Point mutations in an antibody Fv modelled against a calcium-binding protein

The target is a calcium-binding protein, of which the chain used here may be a single domain.

Target sequence: MAKSPQNKEAEYEKMLEEATVDCYGEEEEFLGVLCALEDNLKFPFDAIVLVRPVKIVGVDAKKSSLRAGIVMKARIDGCAKEQSAAVFMVDVADKGSENEKWLEWAKWWGRR

The binder is an antibody Fv, made of heavy-chain (HC) and light-chain (LC) variable domains.

Starting design: VH: QVQLQQSGAELVRPGTSVKISCKASGYTSTDYVSGWVKQRPGHGLEWIGDIVSVSGATNYNEKFKGKATLTADTSSSTAYMQLSSLTSEDSAVYFCATLNDFELYWGQGTTLTVSS VL: DIQMTQSSSSFSVSLGDRTTITCKASEDIGNRLAWFQQKPGNAPRLLISGASNLYTGVPSRFSGSGSGKDYTLSITSLQTEDVATYYCQQYYQTSGTFGGGTKLEIK

Here is the predicted structure of the unmutated complex.
């Protein structure tokens, strides 16, 4: 095992506490998480989705919801249309980056 | 709603070429990614490559470079895979798939038999 | 290319049982792993991406786990429609290598 899951869990819980200060209920918590992602991710960044290199260019706040989960905006080289990708499908290319930390945090939160 | 219809089964001789088609319907945009997978009887799946429909940009598994050529015709919403210099090892079922907003849809498969 | 090994090619299971299928990568793939289900005569069906993330519409009796090189697919309370062959795929490299498949059969 490369990393301790309990240490990562504790860090993620702290990040969640900070993102959801003064949030009450699931809907406010979701919005807090979404805002934390928008504030802390540095767009654009390179990622892989289903073996396809993409650039992640934003959070898709309109398509993100409690039922749908967190949805990201992605560009595939050669496509004119921005694509929508569920956060679970997005693998950040720059391993160890702050972007990876925040995206993995979002995935951890969505699994809860 | 979204459907992929592949061309019919092919029986061909070694050393020839074949072109398999994959027609998409039910999309509101021609801007999607089409991918291809090979499955030999008694074998697993092999990813061949993909193509962005509008730009024609391709990504190939290195194993299939020189064997497979991917093209797309946005006016007919059809992706194509040409397989060249056919041998018995090319006998397989070939599946197309499309990815739009990372929703994955599959064709029904095309059986290719290369026989002397 | 990264090789994906599914050590069991087939095994028999009883309805209602819990079943696990394993997949080993030749190098660390950082949870960039998908699981597919395929029934005879049909195209593959995506079950899980990112090692553990259930794809839309897939029953919750499916789950995935693992990290590094070692990954598992779990099916709790096996049902008749779960009889199929299961493939893992790495998407860490653009080669997109699949495992050899594991066929589940009913006892």
């Amino acid at each position: 095992m490369a990393k301790s899951p309990q240490n990562k869990e504790a860090e993620y819980e702290k990040m969640l506490e900070e993102a959801t200060v003064d949030c009450y209920g699931e809907e406010e918590e979701f919005l807090g998480v979404l805002c934390a992602l928008e504030d802390n991710l540095k767009f654009p960044f390179d990622a892989i989705v289903l073996v396809r290199p993409v650039k992640i260019v934003g959070v898709d706040a309109k398509k993100s919801s409690l039922r749908a989960g967190i949805v990201m905006k992605a560009r595939i080289d050669g496509c004119a249309k921005e694509q929508s990708a569920a956060v679970f499908m997005v693998d950040v290319a720059d391993k160890g980056s702050e972007n990876e930390k925040w995206l993995e945090w979002a995935k951890w939160w969505g699994r809860r | 709603q979204v459907q992929l219809q592949q061309s019919g089964a092919e029986l061909v001789r070694p050393g020839t070429s074949v072109k398999i088609s994959c027609k998409a319907s039910g999309y509101t945009s021609t801007d999607y990614v089409s991918g291809w997978v090979k499955q030999r009887p008694g074998h697993g799946l092999e990813w061949i490559g993909d193509i962005v429909s509008v730009s024609g940009a391709t990504n190939y598994n290195e194993k299939f470079k020189g064997k497979a050529t991917l093209t797309a015709d946005t006016s007919s919403s059809t992706a194509y895979m040409q397989l060249s210099s056919l041998t018995s090892e090319d006998s397989a079922v070939y599946f197309c798939a499309t990815l739009n907003d990372f929703e994955l849809y599959w064709g029904q498969g095309t059986t290719l038999t290369v026989s002397s | 290319d990264i090789q994906m090994t599914q050590s069991s090619s087939s095994f028999s299971v009883s309805l209602g049982d819990r079943t696990t299928i394993t997949c080993k990568a030749s190098e660390d793939i950082g949870n960039r792993l998908a699981w597919f289900q395929q029934k005879p005569g049909n195209a593959p069906r995506l079950l899980i991406s990112g090692a553990s993330n259930l794809y839309t519409g897939v029953p919750s009796r499916f789950s995935g786990s693992g990290s590094g090189k070692d990954y598992t697919l779990s099916i709790t309370s096996l049902q008749t429609e779960d009889v199929a062959t299961y493939y893992c795929q790495q998407y860490y490299q653009t080669s997109g290598t699949f495992g050899g498949g594991t066929k589940l059969e009913i006892k």

The site takes in the target's strand and loop residues from Ile48 to Val54, much of the stretch from Ala74 to Lys95, and the helical residues Lys107 and Arg111. Numbering is sequential along each chain and follows no antibody scheme. Residues marked HC or LC belong to the binder, and all others to the target. All structures and binding changes are computed, and none is measured in the laboratory. Each mutant is compared with the parent, meaning the best design up to that point.

1. The predicted effect of HC Asp50 to Lys on binding, judged against the parent, is a reduction. The aspartate, in CDR-H2, forms a salt bridge with Arg52, whereas the mutant cannot be placed reliably on the target. Lysine removes the partner charge and would bring a positive group toward the arginine, and either change could account for the loss.

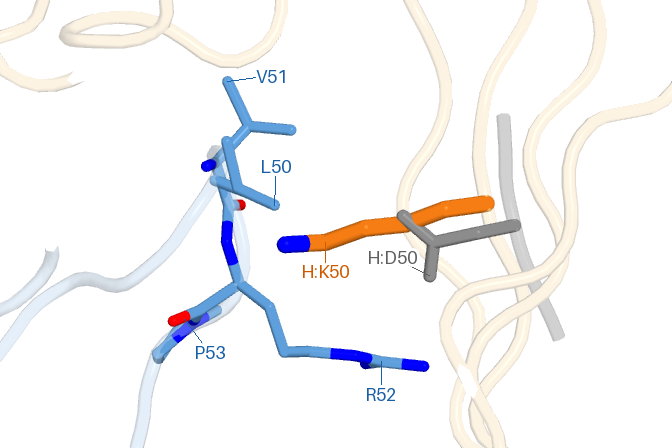
HC Asp50 to Lys, laid onto the parent's pose near Val51 and Arg52, with the old side chain gray, the new one orange and target residues blue. Each close-up shows one of several predicted models, with close polar atoms joined by dashes; some don't hold up in repeat predictions, and the text doesn't count them.

2. HC Asp101 to Ile is predicted to reduce binding. In the parent, this CDR-H3 aspartate pairs with Lys63 and Lys81, lies against Ser84 and makes hydrogen bonds involving the main chain with Gln83 and Ser84. The mutant has no dependable binding arrangement. A branched hydrocarbon may be a poor fit for such polar surroundings, although this result cannot separate that effect from the loss of charge.

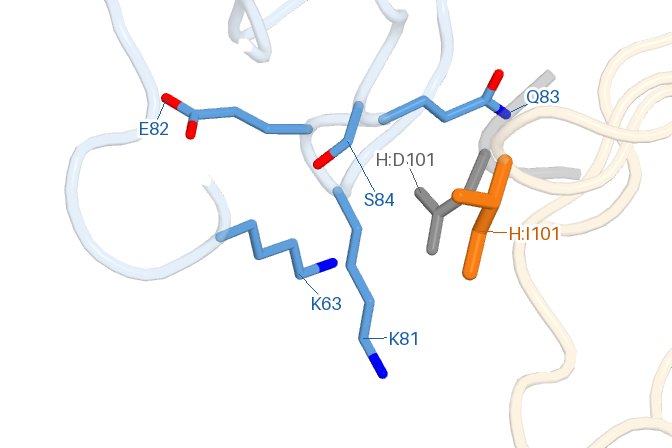
HC Asp101 to Ile, shown with Lys63, Lys81, Gln83 and Ser84.

3. With LC Arg32 changed to Met, the complex is expected to form more readily. The CDR-L1 arginine makes a salt bridge with Asp91 and a hydrogen bond to the Val92 backbone, but it also holds its positive charge close to Lys95. Methionine gives up those bonds and rests against Ile48 and Asp91. Elsewhere, the LC Gly30 backbone gains a hydrogen bond to Lys95, LC Leu46 meets Leu50, and LC Tyr55 replaces HC Phe102 against Met89. Relief of repulsion and added nonpolar contact plausibly outweigh the lost salt bridge. This mutant becomes the parent.

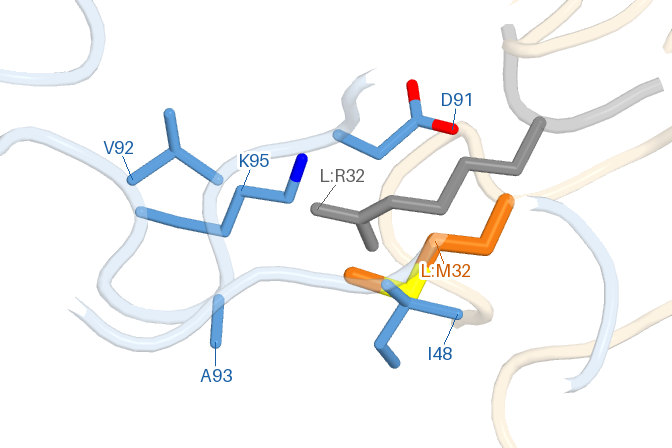
LC Arg32 to Met, shown with Ile48, Asp91, Val92 and Lys95.

4. The modelled effect of HC Asn59 to Gln is an improvement in binding. Asparagine at this CDR-H2 position only grazes Arg52, while glutamine lies against it and hydrogen-bonds to the Val51 backbone. The extra methylene appears to bring the same amide group within reach of a partner. The mutation is carried forward alongside LC Met32.

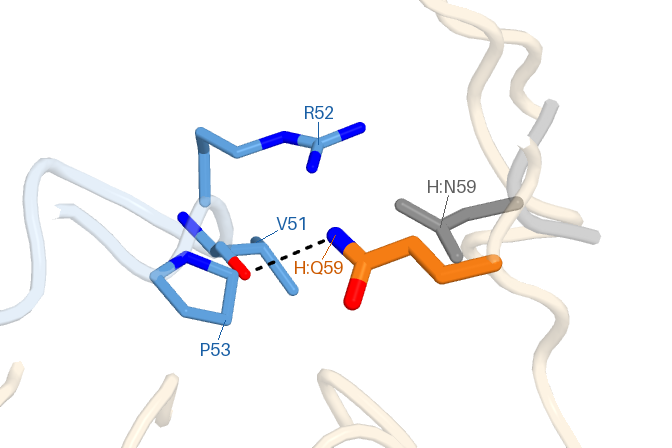
HC Asn59 to Gln, shown with Val51, Arg52 and Pro53.

5. LC Tyr91 to Phe is predicted to reduce binding sharply. The CDR-L3 tyrosine contacts Ile48, Leu50, Val51 and Asp91, and hydrogen-bonds to the last of these. Phenylalanine retains only Ile48 and Val51. LC Ser49 and LC Tyr55 pick up Leu50, but HC Trp47 leaves Val51, HC Ser55 leaves Gly78, and HC Asn100 loses a hydrogen bond to Lys81. Since the side chains differ only by a hydroxyl, its bond to Asp91 probably helps to hold the wider interface in register.

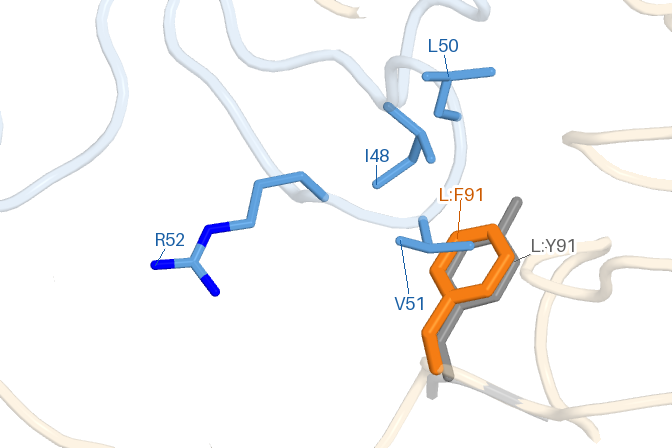
LC Tyr91 to Phe, with the parent laid onto the mutant's pose beside Ile48, Leu50, Val51 and Arg52.

6. If HC Phe102 becomes Tyr, the complex is expected to form less readily. This CDR-H3 ring sits in a largely nonpolar pocket lined by Val49, Val54, Ala74, Ile76, Gln83, Ser84 and Ala85. Tyrosine keeps only Ser84 and Ala85. HC Asp31 also loses its hydrogen bond to the Ala80 backbone, and HC Asn100 and HC Asp101 lose their bonds to Lys81. The pocket seems to lack either room or a polar partner for the added hydroxyl.

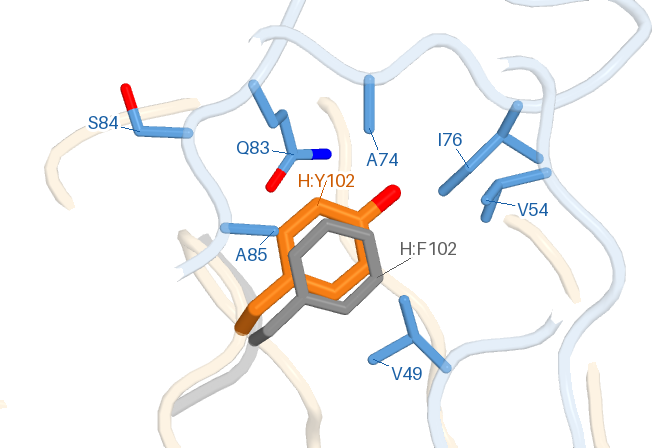
HC Phe102 to Tyr, shown with Val49, Val54, Ala74, Ile76 and Ala85.

7. The computed effect of HC Asp50 to Ala is a large reduction in binding. Alanine cannot make the salt bridge with Arg52, and no reliable pose emerges. Because it adds neither bulk nor positive charge, repulsion cannot explain both mutants at this position. The likelier common cause is loss of the carboxylate.

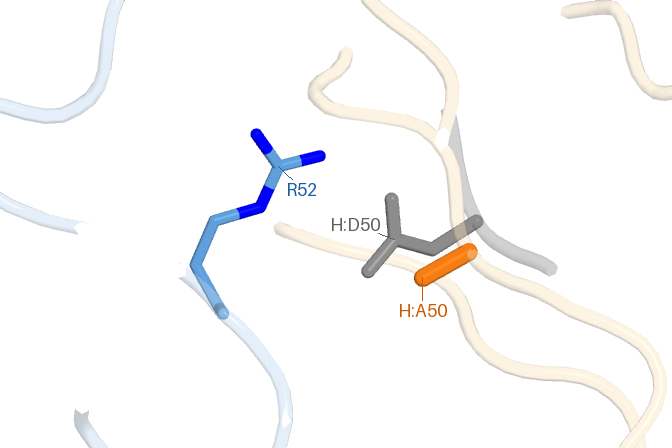
HC Asp50 to Ala, laid onto the parent's pose beside Arg52.

8. HC Val52 to Asn is predicted to weaken binding greatly. The CDR-H2 valine rests against Cys79 in a target loop, and the mutant's position on the target is uncertain. Asparagine is similar in size but polar, so the cost may come from confining an amide where it cannot replace its hydrogen bonds to water.

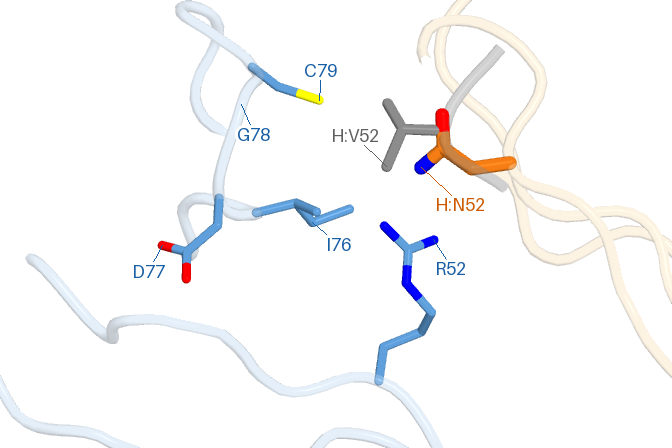
HC Val52 to Asn, shown with Arg52, Ile76, Gly78 and Cys79.

9. With HC Ser55 changed to His, the complex is expected to form about as readily as before. Both side chains lie against Gly78 from CDR-H2. HC Ser29 gains contact with Gln83, and HC Val33 and HC Val52 with Arg52. In exchange, HC Val52 leaves Cys79, HC Leu99 leaves Leu50, and HC Asp31 loses its bond to the Ala80 backbone. These shifts appear to cancel, and the parent is retained.

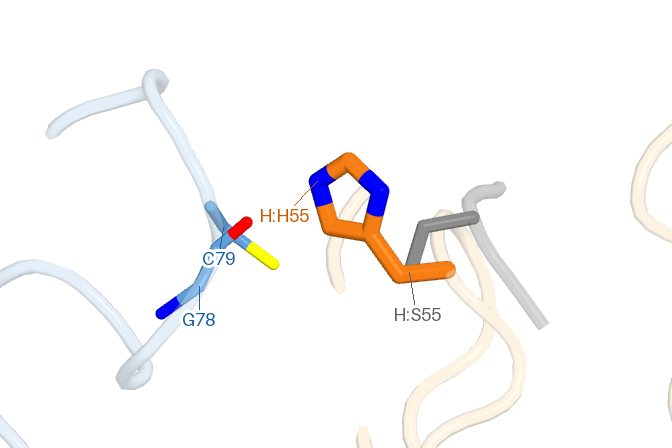
HC Ser55 to His, shown with Gly78 and Cys79.

10. The predicted effect of HC Phe102 to Val is a reduction in binding. The binder adopts a different pose, in which valine touches Ala86 and none of the residues that surround the phenylalanine. Contacts from HC Asp31 and HC Asn100 to Lys81 disappear, as does that from HC Leu99 to Leu50. Valine is nonpolar but presumably too short to fill the pocket. Taken with the tyrosine mutant, this suggests that both shape and nonpolar character matter here.

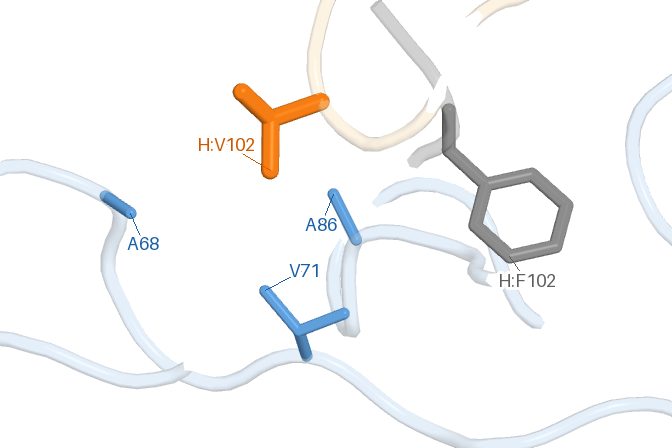
HC Phe102 to Val, with the parent laid onto the mutant's pose beside Ala68, Val71 and Ala86.

11. HC Asp31 to Val is predicted to boost binding. The CDR-H1 aspartate contacts Cys79 and Lys81, hydrogen-bonds to the Ala80 and Lys81 backbones, and bonds to Gln83 through its own main chain. Valine lies against Cys79, Lys81 and Gln83 without those bonds. HC Val52 moves from Cys79 to Ile76, HC Val33 gains Arg52, and LC Met32 gains Lys95, while HC Leu99 leaves Leu50 and HC Asn100 loses its bond to Lys81. The contacts alone do not settle why this trade pays, but valine may be cheaper to shield from water than a carboxylate. This mutant becomes the parent.

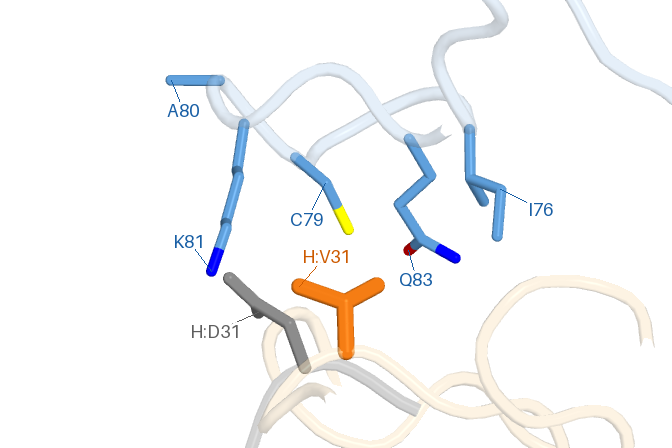
HC Asp31 to Val, shown with Cys79, Ala80, Lys81 and Gln83.

12. If HC Gln59 reverts to Asn, the complex is expected to form less readily. The shorter side chain loses the hydrogen bond to the Val51 backbone and only brushes Arg52 and Pro53. HC Val31 leaves Cys79, although HC Val52 gains Arg52 and HC Leu99 regains Leu50. Glutamine is thus preferred in two different backgrounds, which supports the inference that its reach matters. It stays in the parent.

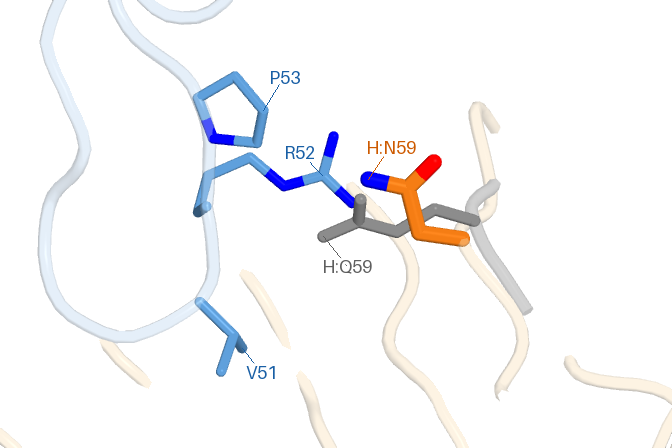
HC Gln59 to Asn, shown with Val51, Arg52 and Pro53.

13. The modelled effect of HC Thr30 to Asp on binding is neutral. The CDR-H1 threonine has no consistent contact with the target, and aspartate only just reaches Lys81, without forming a salt bridge. The HC Val31 backbone gains a hydrogen bond to Qln83's side of the interface, at Gln83 itself. An opposite charge that is merely nearby seems to add little, and the mutation is not kept.

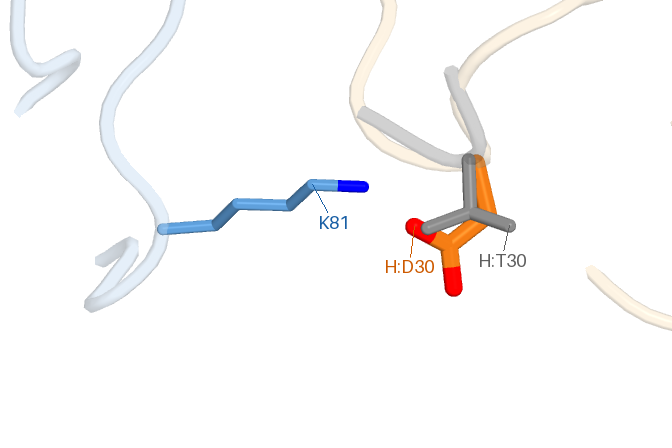
HC Thr30 to Asp, shown with Lys81.

14. HC Ala57 to Thr is predicted to leave binding much as it was. Either residue makes only glancing contact with Arg52 from CDR-H2. The added hydroxyl and methyl groups apparently find no partner, and the parent stands.

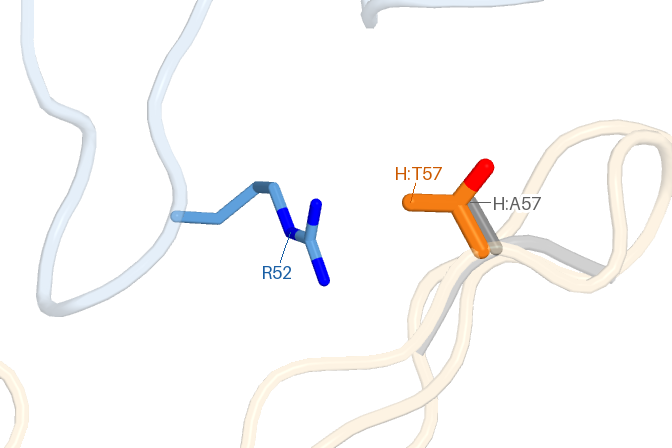
HC Ala57 to Thr, shown with Arg52.

15. With LC Gln93 changed to Lys, the complex is expected to form about as readily. Neither side chain engages the target consistently, so the new charge probably remains in solvent, even though it belongs to CDR-L3. Glutamine is retained.

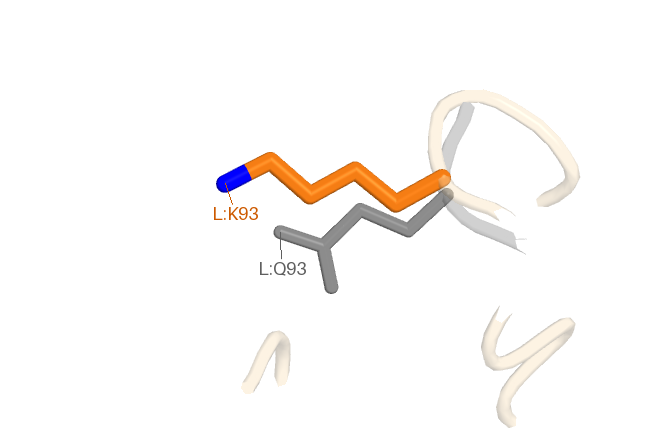
LC Gln93 to Lys, with no target residue close enough to be drawn.

16. The computed effect of LC Thr94 to Leu on binding is neutral. The CDR-L3 threonine makes no lasting contact, whereas leucine skims Val51. The hydrogen bond from the HC Val31 backbone to Gln83 appears here too. Leucine probably covers too little nonpolar surface to matter, and it is not carried forward.

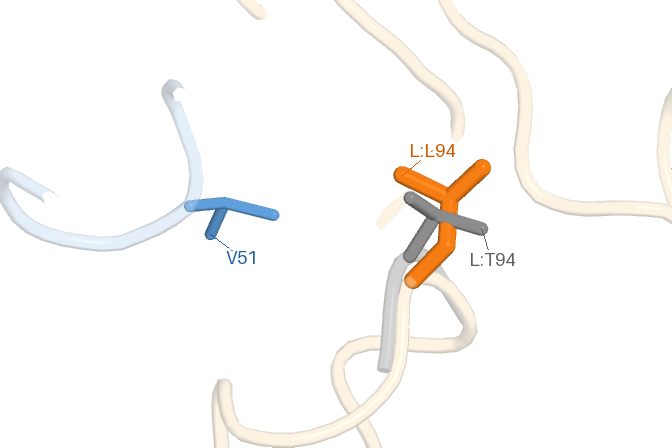
LC Thr94 to Leu, shown with Val51.

17. HC Asp101 to Ser is predicted to leave binding essentially unchanged. In the current parent, the aspartate no longer makes its earlier salt bridges and has only marginal contact with Gln83 and Ser84, as does serine. The charge therefore looks dispensable in this background. The earlier loss with isoleucine may reflect its bulk and nonpolar character, or the different parent in which it is placed. Aspartate is retained.

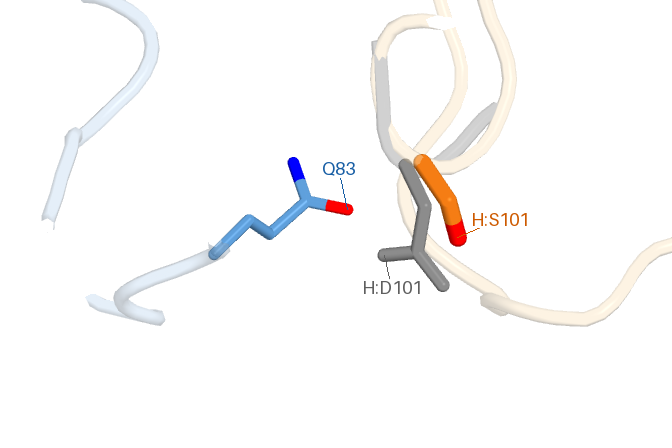
HC Asp101 to Ser, shown with Gln83.

18. If HC Ile51 becomes Phe, the complex is expected to form about as readily. The CDR-H2 isoleucine is at the edge of contact with Arg52, and phenylalanine has no persistent contact. HC Val54 gains Cys79 and the HC Val31 backbone bonds to Gln83, without evident benefit. The side chain seems to contribute little directly, and the parent is unchanged.

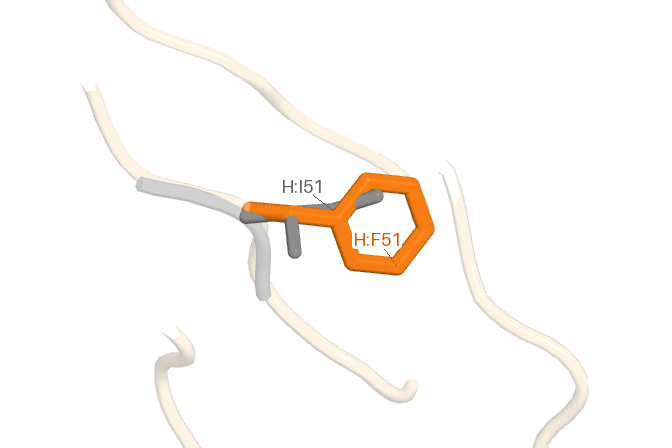
HC Ile51 to Phe, with no target residue close enough to be drawn.

The best design overall is mutant 11, which combines LC Arg32 to Met, HC Asn59 to Gln and HC Asp31 to Val. It is predicted to bind far better than the starting design, and its interface is modelled with confidence.

Final design: VH: QVQLQQSGAELVRPGTSVKISCKASGYTSTVYVSGWVKQRPGHGLEWIGDIVSVSGATQYNEKFKGKATLTADTSSSTAYMQLSSLTSEDSAVYFCATLNDFELYWGQGTTLTVSS VL: DIQMTQSSSSFSVSLGDRTTITCKASEDIGNMLAWFQQKPGNAPRLLISGASNLYTGVPSRFSGSGSGKDYTLSITSLQTEDVATYYCQQYYQTSGTFGGGTKLEIK

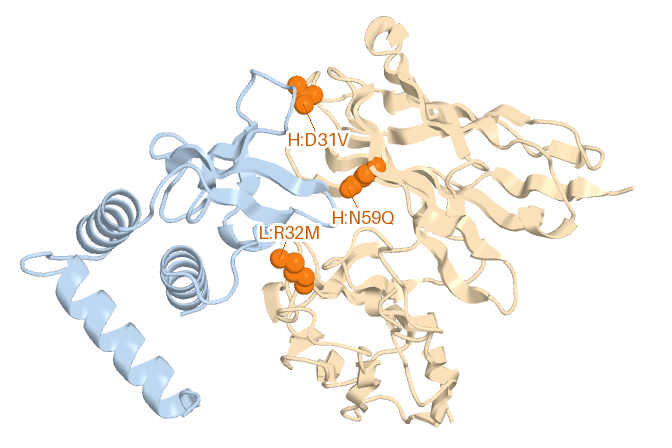
The whole final complex, with the target pale blue, the binder pale orange and the side chains that differ from the start as orange spheres.

Against this target, the predictions favor an interface built on a nonpolar core with precisely placed polar groups. Phenylalanine at HC 102 fills the pocket around Val49, Val54, Ala74 and Ile76. Tyrosine at LC 91 covers Ile48, Leu50 and Val51 while bonding to Asp91. Arg52 calls for a carboxylate at HC 50, and the Val51 backbone for an amide with the reach of glutamine at HC 59. Small nonpolar side chains at HC 31 and HC 52 suit the surface from Ile76 to Gln83, and an uncharged methionine at LC 32 suits the region between Ile48 and Lys95.

The same predictions argue against removing the HC 50 charge or the LC 91 hydroxyl, adding a hydroxyl to or shortening HC 102, and placing asparagine at HC 52, isoleucine at HC 101 or arginine at LC 32. The substitutions examined at HC 30, 51, 55 and 57 and at LC 93 and 94 make little modelled difference, which suggests that the edge of the site offers some freedom but little gain.